Target, a DUF1934 domain-containing protein from Bacillus: MPPRQTEQIPVTIQIKTVIQQGDDTETYRLTAFGQYQQTATAAYLRYEEVMDGDVGNVKTTIKVSETETLILRNGAVKMRMVLRPGIEVSGTYHSPHGIMETVITAQEIDHSFNGQTNEGIINLTYDLNVQGTLAGTYHLEIKFKEEQI

Starting design, a 93-residue minibinder: MTREERLAEARRKGRPLIEFLGSTNPSGEPRDRIELRRIRKAAKEAKARGDKEALERLAQELLKLPVIYDPGLLSLYDSPDGPEVRELWKILE

Predicted complex (target, then binder):
Amino acid sequence: MPPRQTEQIPVTIQIKTVIQQGDDTETYRLTAFGQYQQTATAAYLRYEEVMDGDVGNVKTTIKVSETETLILRNGAVKMRMVLRPGIEVSGTYHSPHGIMETVITAQEIDHSFNGQTNEGIINLTYDLNVQGTLAGTYHLEIKFKEEQI
Amino acid sequence: MTREERLAEARRKGRPLIEFLGSTNPSGEPRDRIELRRIRKAAKEAKARGDKEALERLAQELLKLPVIYDPGLLSLYDSPDGPEVRELWKILE
């Protein structure tokens, strides 16, 4: 009989981000070290950023459910991003230097997880508007893989 | 420093490694880097002449730079420019 709680599994997380604005693109890769957890209704990726000086820490949670993806960032910045395909969602981004109003419109979300290998991929495509200006179209490929000891 | 060494340091420090992989713009630089240099120059000039309205406009421009404070990038930009951005905010205040 399995335990009632789902364990958190250490993973390496890679997020490849392509930002498209007009005819130009920029590409970034984030590598983070965090935890993966699967529940009956959702999958969770969590990682923490420990910054130099007195900037503080930021905890990031990516929650993937059947119908939406939720991204929470809390600490030195605060953000709640809700991605539902075709739905425009308003929000705020709180930084140490001010609050930005955001509007996020998800174009596409999908994911593929392998429960036997504890690895997977999340693909997100969305438009980001900041303070009424289109910042760009964002394509995120979030990969995770169980850490080897 | 190799990428493997940078990753090992990132793991030890608890700080994700963020890498710029490229841009199709003519300079090949991140758009935010180009804008940061422009804003910094304009901010120093506005500070020297006491132009508080210009400093406020530049602060709003800096706040919008996607790479540095980008909600979609899912990381605080931890680059060599980190201290430079913090010093620029002091000028704009």

The site is a face of the target's β-sheet. Binder residues 17–23 form a strand that pairs with target residues 25–31, and the preceding loop meets target residues 49–52. The binder's third helix and the loop after it lie against a largely hydrophobic surface that includes the target's Tyr28, Tyr93, Leu128 and Tyr138.

All structures and binding effects here are computed, not measured. Edits always refer to the binder.

## Mutant 1

Change: Pro71Ile + Gly72Ala. Predicted effect on the binder's hold on the target: tighter.

In the third helix, Ile71 keeps proline's contacts with the target's Tyr93 and Leu128 and also reaches Met79. Ala72 trades glycine's backbone hydrogen bond to target Tyr126 for packing against Ile19 and Tyr138. Extra nonpolar bulk plausibly fills this greasy surface better. Both edits are carried forward.

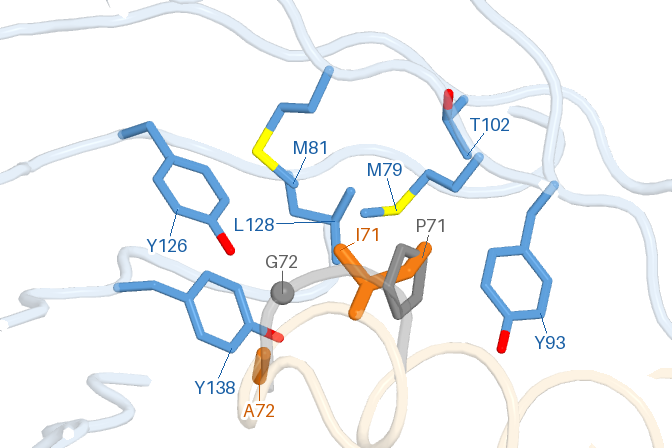
Pro71Ile + Gly72Ala near target Met79, Tyr93, Leu128 and Tyr138, with old side chains gray, new ones orange and target residues blue. Only one of the repeated predictions is pictured each time, with dashes for its possible hydrogen bonds; some don't hold up in repeat predictions, and the text doesn't count them.

## Mutant 2

Relative to the best design so far, Arg15Gln + Lys64Arg + Pro66Gln is predicted to bind far worse.

Beforehand, the binder's loop residue Arg15 rests on target Met51. In the third helix, Lys64 lies against target Met100 and Gln131 and hydrogen-bonds to Thr133, while Pro66 has no stable contact. The mutant cannot be placed reliably on the target, so contacts offer no explanation. It is dropped.

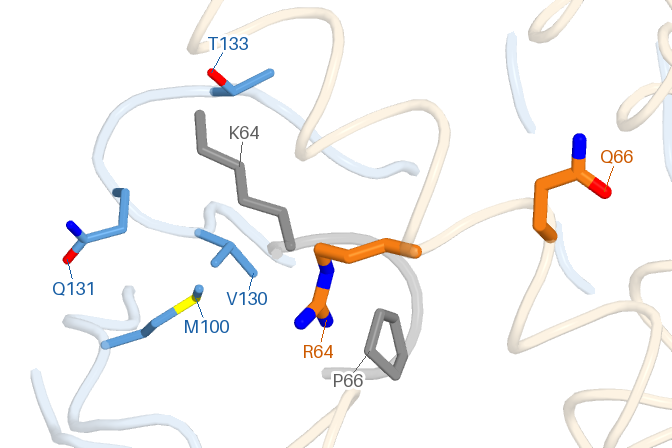
Pro66Gln + Lys64Arg laid onto the earlier pose, near target Met100, Val130, Gln131 and Thr133.

## Mutant 3

Introduced into this binder, Lys64Arg + Pro66Gln + Arg86Tyr is a predicted improvement for binding.

Arg64 leaves lysine's partners for target Val130, and Gln66 grazes target Tyr93. In the fourth helix, Tyr86 meets target Val55, where arginine had no lasting contact. The binder's Leu63 also gains packing on target Tyr93. Added nonpolar contact may explain the gain, and all three edits are kept. Two of them were in mutant 2, which casts suspicion on Arg15Gln there.

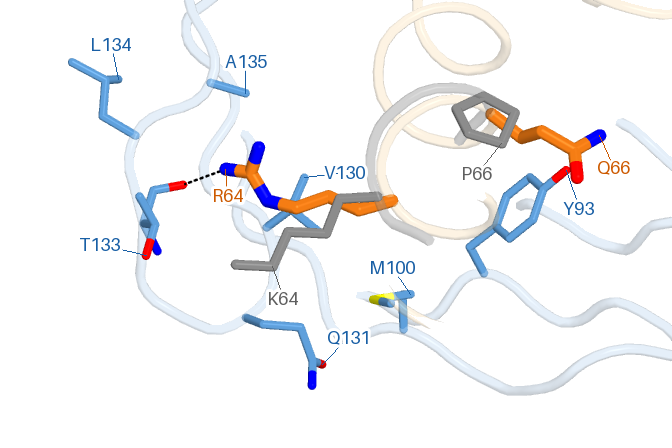
Lys64Arg + Pro66Gln near target Tyr93, Met100 and Val130.

## Mutant 4

For Arg15Lys + Pro16Val + Leu17Val, the model expects binding to hold roughly steady.

Lys15 preserves arginine's salt bridge to target Asp52 and its hydrogen bond to the Val50 backbone. Val16 covers target Leu30, Ala32 and Glu49 as proline did, adding Tyr47, and Val17 still pairs with target Thr31. The binder's Arg3 loses its hydrogen bond to Thr31, but these conservative swaps otherwise do the same jobs. They are not kept.

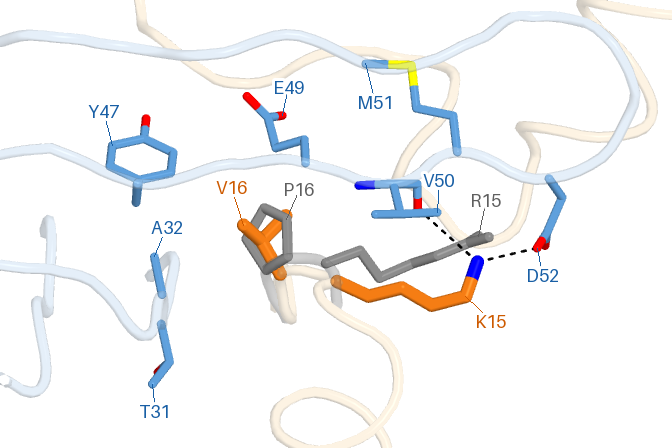
Pro16Val + Arg15Lys near target Ala32, Tyr47, Glu49, Val50 and Asp52.

## Mutant 5

Arg15Gln + Tyr69Met + Tyr86Arg yields a binder predicted to grip the target far less firmly than the best design so far.

No trustworthy pose emerges, and the mutant is discarded. Glutamine lacks the charge Arg15 offers target Asp52. Methionine lacks the ring and hydroxyl with which Tyr69, in the third helix, contacts target Ile19, Tyr28 and Glu26. Arg86 removes the ring that met target Val55. Any could matter, though Arg15Gln has now accompanied two large losses.

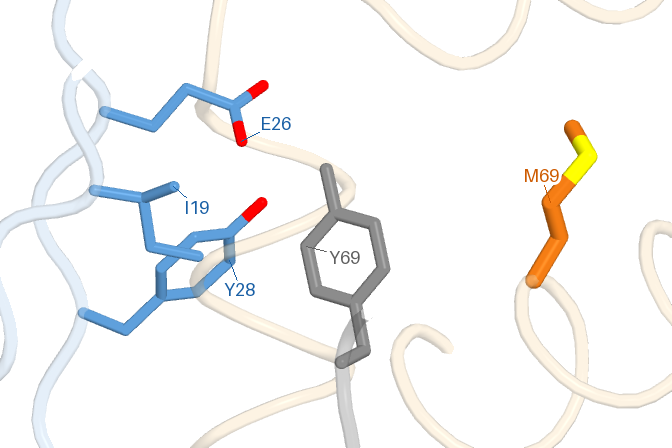
Tyr69Met laid onto the earlier pose, near target Ile19, Glu26 and Tyr28.

## Mutant 6

Change: Ile18Ala + Asp70Asn + Leu74Asp. Predicted effect on the binder's hold: much looser.

On the strand, Ala18 only brushes target Leu30, which isoleucine packed against. Asn70 retains the contacts with target Tyr93 but loses aspartate's salt bridge to target Arg73. In the loop, Asp74 abandons leucine's place against target Thr17, Tyr28 and Leu30. A carboxylate probably suits that nonpolar patch poorly, but every edit removes something. None is kept.

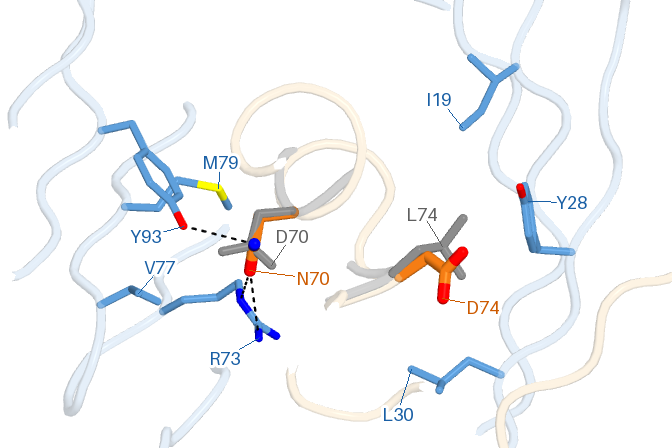
Asp70Asn + Leu74Asp near target Tyr28, Leu30, Arg73 and Tyr93.

## Mutant 7

Compared with the best design so far, Ala72Gly + Asp78Asn + Trp89Phe is expected to bind about the same.

Gly72 exchanges packing on target Tyr138 for a backbone hydrogen bond to Thr17. Loop residue Asn78 removes a negative charge near target Glu49 and touches Met51. In the fourth helix, Phe89 rests on target His97 as tryptophan did. Small gains and losses may cancel, and the edits are set aside.

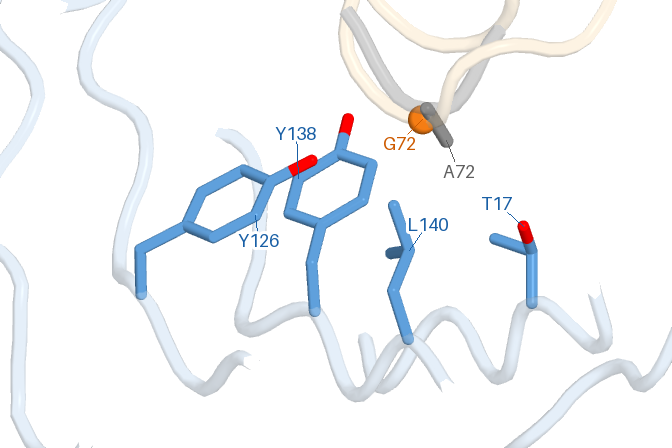
Ala72Gly near target Thr17, Tyr126, Tyr138 and Leu140.

## Mutant 8

In this binder, Leu7Phe + Arg15Thr + Asp32Arg is a predicted setback for binding.

In the first helix, Phe7 sits on target Thr31 as leucine did. Thr15 still hydrogen-bonds to the target's Val50 backbone but forms no salt bridge with Asp52. In the second helix, Arg32 removes a like charge near target Glu26 but loses the hydrogen bond to Tyr28. The missing charge at position 15 is again a plausible cause. The mutant is dropped.

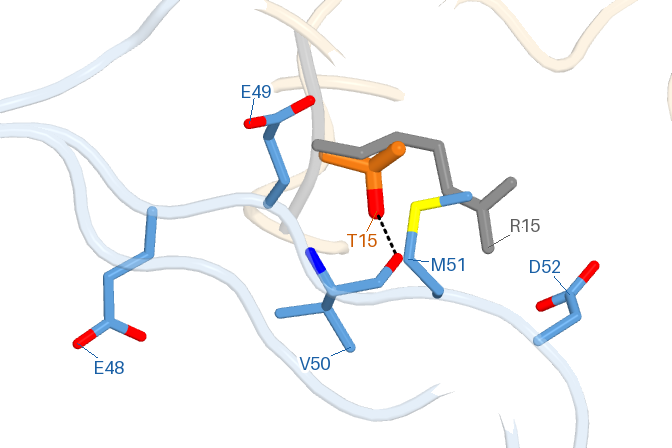
Arg15Thr near target Glu49, Val50, Met51 and Asp52.

## Mutant 9

For Leu17Tyr + Ile18Gln + Glu19Trp, the model expects binding to fall.

Tyr17 and Trp19 maintain the backbone pairing with target Thr31 and Arg29. However, Trp19 cannot make glutamate's salt bridge to Arg29, and polar Gln18 hardly reaches isoleucine's partner, target Leu30. The strand apparently needs side-chain contacts as well as backbone ones. These edits are not kept.

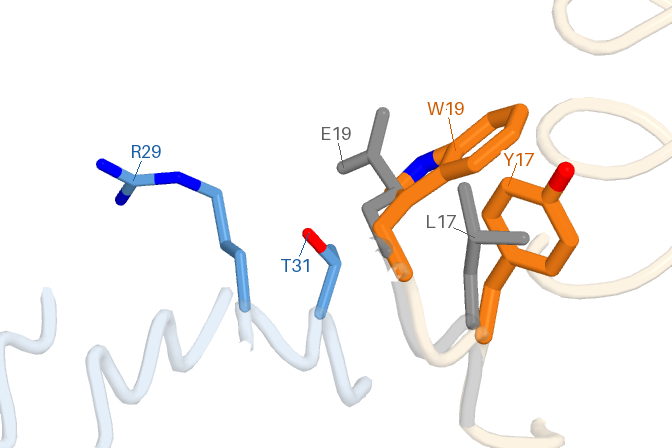
Glu19Trp + Leu17Tyr near target Arg29 and Thr31.

## Mutant 10

Arg31Tyr + Arg64Met + Tyr77Glu gives a binder predicted to grip much less firmly than the best design so far.

Before the edits, Arg31 in the second helix forms a salt bridge with target Asp24, Arg64 contacts target Val130, and loop residue Tyr77 covers target Met51 and Val55. Losing the bridge or placing an acid by that nonpolar pair could hurt, but the mutant's placement is too uncertain to tell. It is discarded.

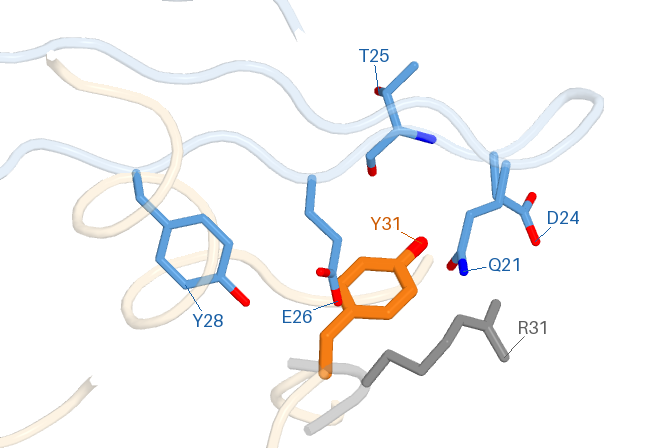
Arg31Tyr laid onto the earlier pose, near target Gln21, Asp24 and Glu26.

## Mutant 11

Change: Pro16Ala + Leu17Phe + Glu19Gln. Predicted effect on the binder's hold: looser.

Ala16 retains target Leu30 and Glu49 but loses Ala32. Phe17 and Gln19 stay paired with the target strand, yet the neutral amide gives up the salt bridge to target Arg29. Thinner packing and the lost charge may both contribute. The edits are dropped.

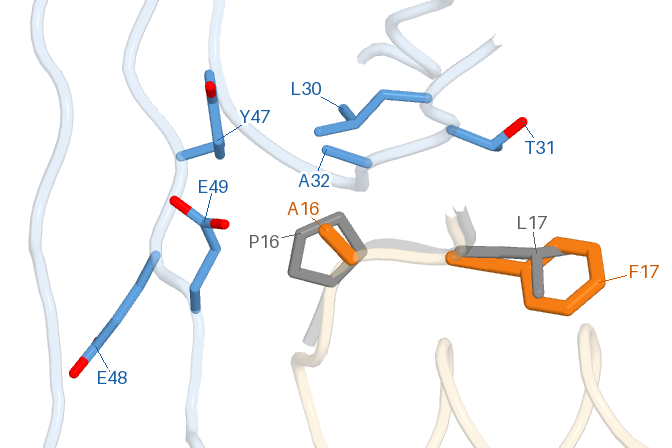
Pro16Ala + Leu17Phe near target Leu30, Thr31, Ala32 and Glu49.

## Mutant 12

Relative to the best design so far, Leu17Pro + Phe20Leu is predicted to bind far worse.

Pro17 retains a backbone hydrogen bond with target Thr31 and packs against it, while Leu20 replaces phenylalanine against target Tyr28. The binder's Arg3 and Ser23 lose hydrogen bonds to target Thr31 and Thr25. These shifts hardly explain so large a loss. Proline, having no backbone NH, may weaken the strand pairing, or the smaller Leu20 may pack less well. Neither edit is kept.

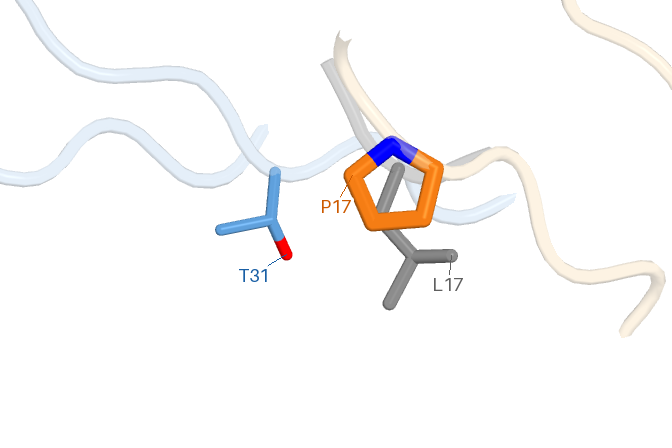
Leu17Pro beside target Thr31.

## Mutant 13

Introduced here, Ile18Tyr + Ile71Lys + Ala72Ile is predicted to be about neutral for binding.

Tyr18 keeps target Leu30 and adds Tyr28. Lys71 holds on to target Met79, Met81 and Leu128, loses Ile104 and Tyr138, and hydrogen-bonds to Thr102 and the backbones of Arg80 and Thr92. Ile72 extends from target Tyr138 to Thr17, Ile19, Tyr126 and Leu140. Lysine's long carbon chain and polar partners may make its charge tolerable. The edits are not carried forward.

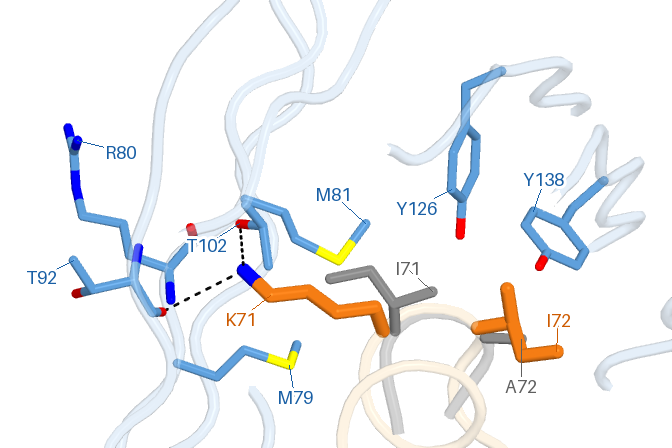
Ile71Lys + Ala72Ile near target Met79, Met81, Thr102, Tyr126 and Tyr138.

## Mutant 14

For Glu19Asp + Gly22Ala + Asp78Asn, the model expects binding to stay about level.

The shorter Asp19 still forms the salt bridge to target Arg29, suggesting that charge matters more than length here. Ala22 pairs with target Thr27 as glycine did. Asn78 turns a like-charge encounter with target Glu49 into a hydrogen bond, without evident net benefit. The best design so far stands.

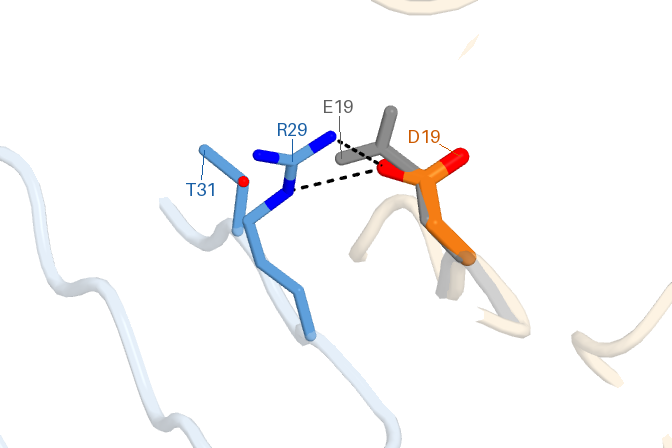
Glu19Asp near target Arg29 and Thr31.

## Mutant 15

Lys13Gln + Gly14Asn + Ile18Arg yields a binder expected to grip about as firmly as the best design so far.

Gln13, in the first helix, only skims target Val50, as lysine did. Loop residue Asn14 keeps glycine's backbone bond to Val50 and adds packing there. Arg18 lies against target Leu30 and Tyr28, its long chain probably standing in for isoleucine. The edits are set aside.

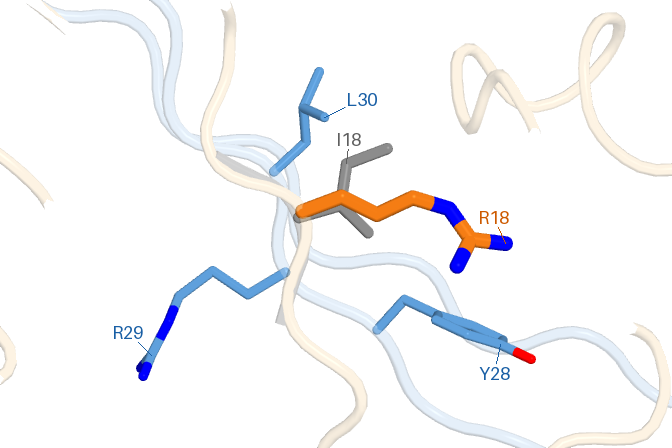
Ile18Arg near target Tyr28, Arg29 and Leu30.

## Mutant 16

Change: Arg15Lys + Leu21Glu + Trp89Phe. Predicted effect on the binder's hold: looser.

Lys15 keeps the bridge to target Asp52 but loses the hydrogen bond to Val50, and Phe89 stays on target His97. On the strand, Glu21 gives up leucine's contact with target Tyr28 and takes over the Arg29 salt bridge from the binder's Glu19. The other two edits appeared in neutral mutants, so Leu21Glu is the likeliest cause. The mutant is dropped.

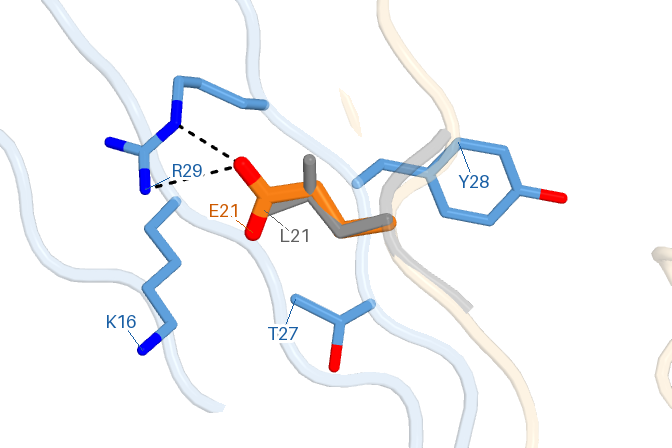
Leu21Glu near target Lys16, Thr27, Tyr28 and Arg29.

## Mutant 17

Compared with the best design so far, Glu19Lys + Leu74Phe is predicted to bind worse.

Lys19 preserves the backbone pairing but replaces the salt bridge with a like charge beside target Arg29. Phe74 touches target Tyr28 and loses leucine's contacts with Thr17 and Leu30. Repulsion and a poorer fit could each contribute. Neither edit is kept.

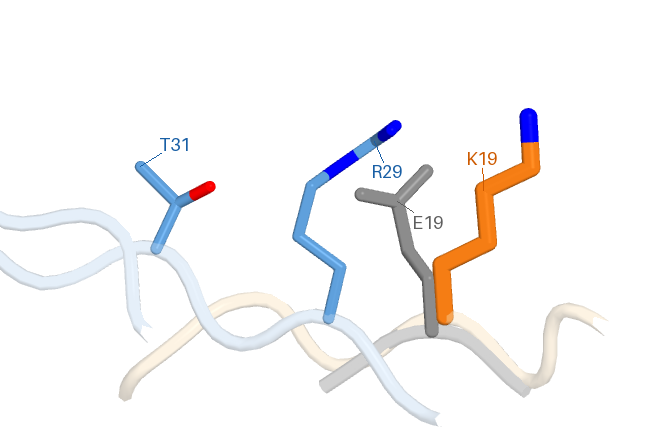
Glu19Lys near target Arg29 and Thr31.

## Final design

The best design overall is mutant 3, which carries Lys64Arg + Pro66Gln + Pro71Ile + Gly72Ala + Arg86Tyr. It has a confidently modelled interface and is predicted to bind far better than the starting design.

Final sequence: MTREERLAEARRKGRPLIEFLGSTNPSGEPRDRIELRRIRKAAKEAKARGDKEALERLAQELLRLQVIYDIALLSLYDSPDGPEVYELWKILE

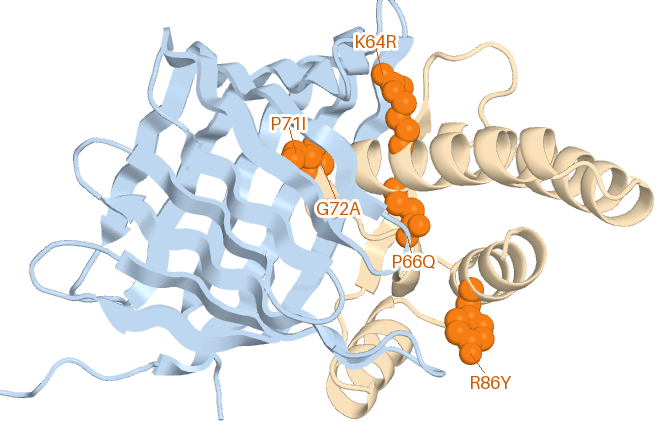
The final complex, with the target pale blue, the binder pale orange and side chains that differ from the start as orange spheres.

## What this target wants

Every mutant combines edits, so preferences at single positions are inferences.

The predictions favor a binder strand paired with target residues 25–31 and supported by complementary charges: Glu or Asp at binder position 19 for target Arg29, and Arg or Lys at 15 for target Asp52. Position 18 suits a side chain that packs on target Leu30 (Ile, Tyr or Arg), and 21 suits leucine.

On the sheet face, they favor a long or branched carbon chain at binder position 71, reaching target Met79 and Leu128, and leucine at 74. Position 72 tolerates Gly, Ala or Ile. The binder's Arg31, Tyr69, Asp70, Tyr77 and Tyr86 look worth keeping, though the evidence is less direct.

They disfavor an uncharged residue at binder position 15, a neutral or positive one at 19, Ala or Gln at 18, proline at 17, and acids in place of the packing side chains at 21, 74 and 77.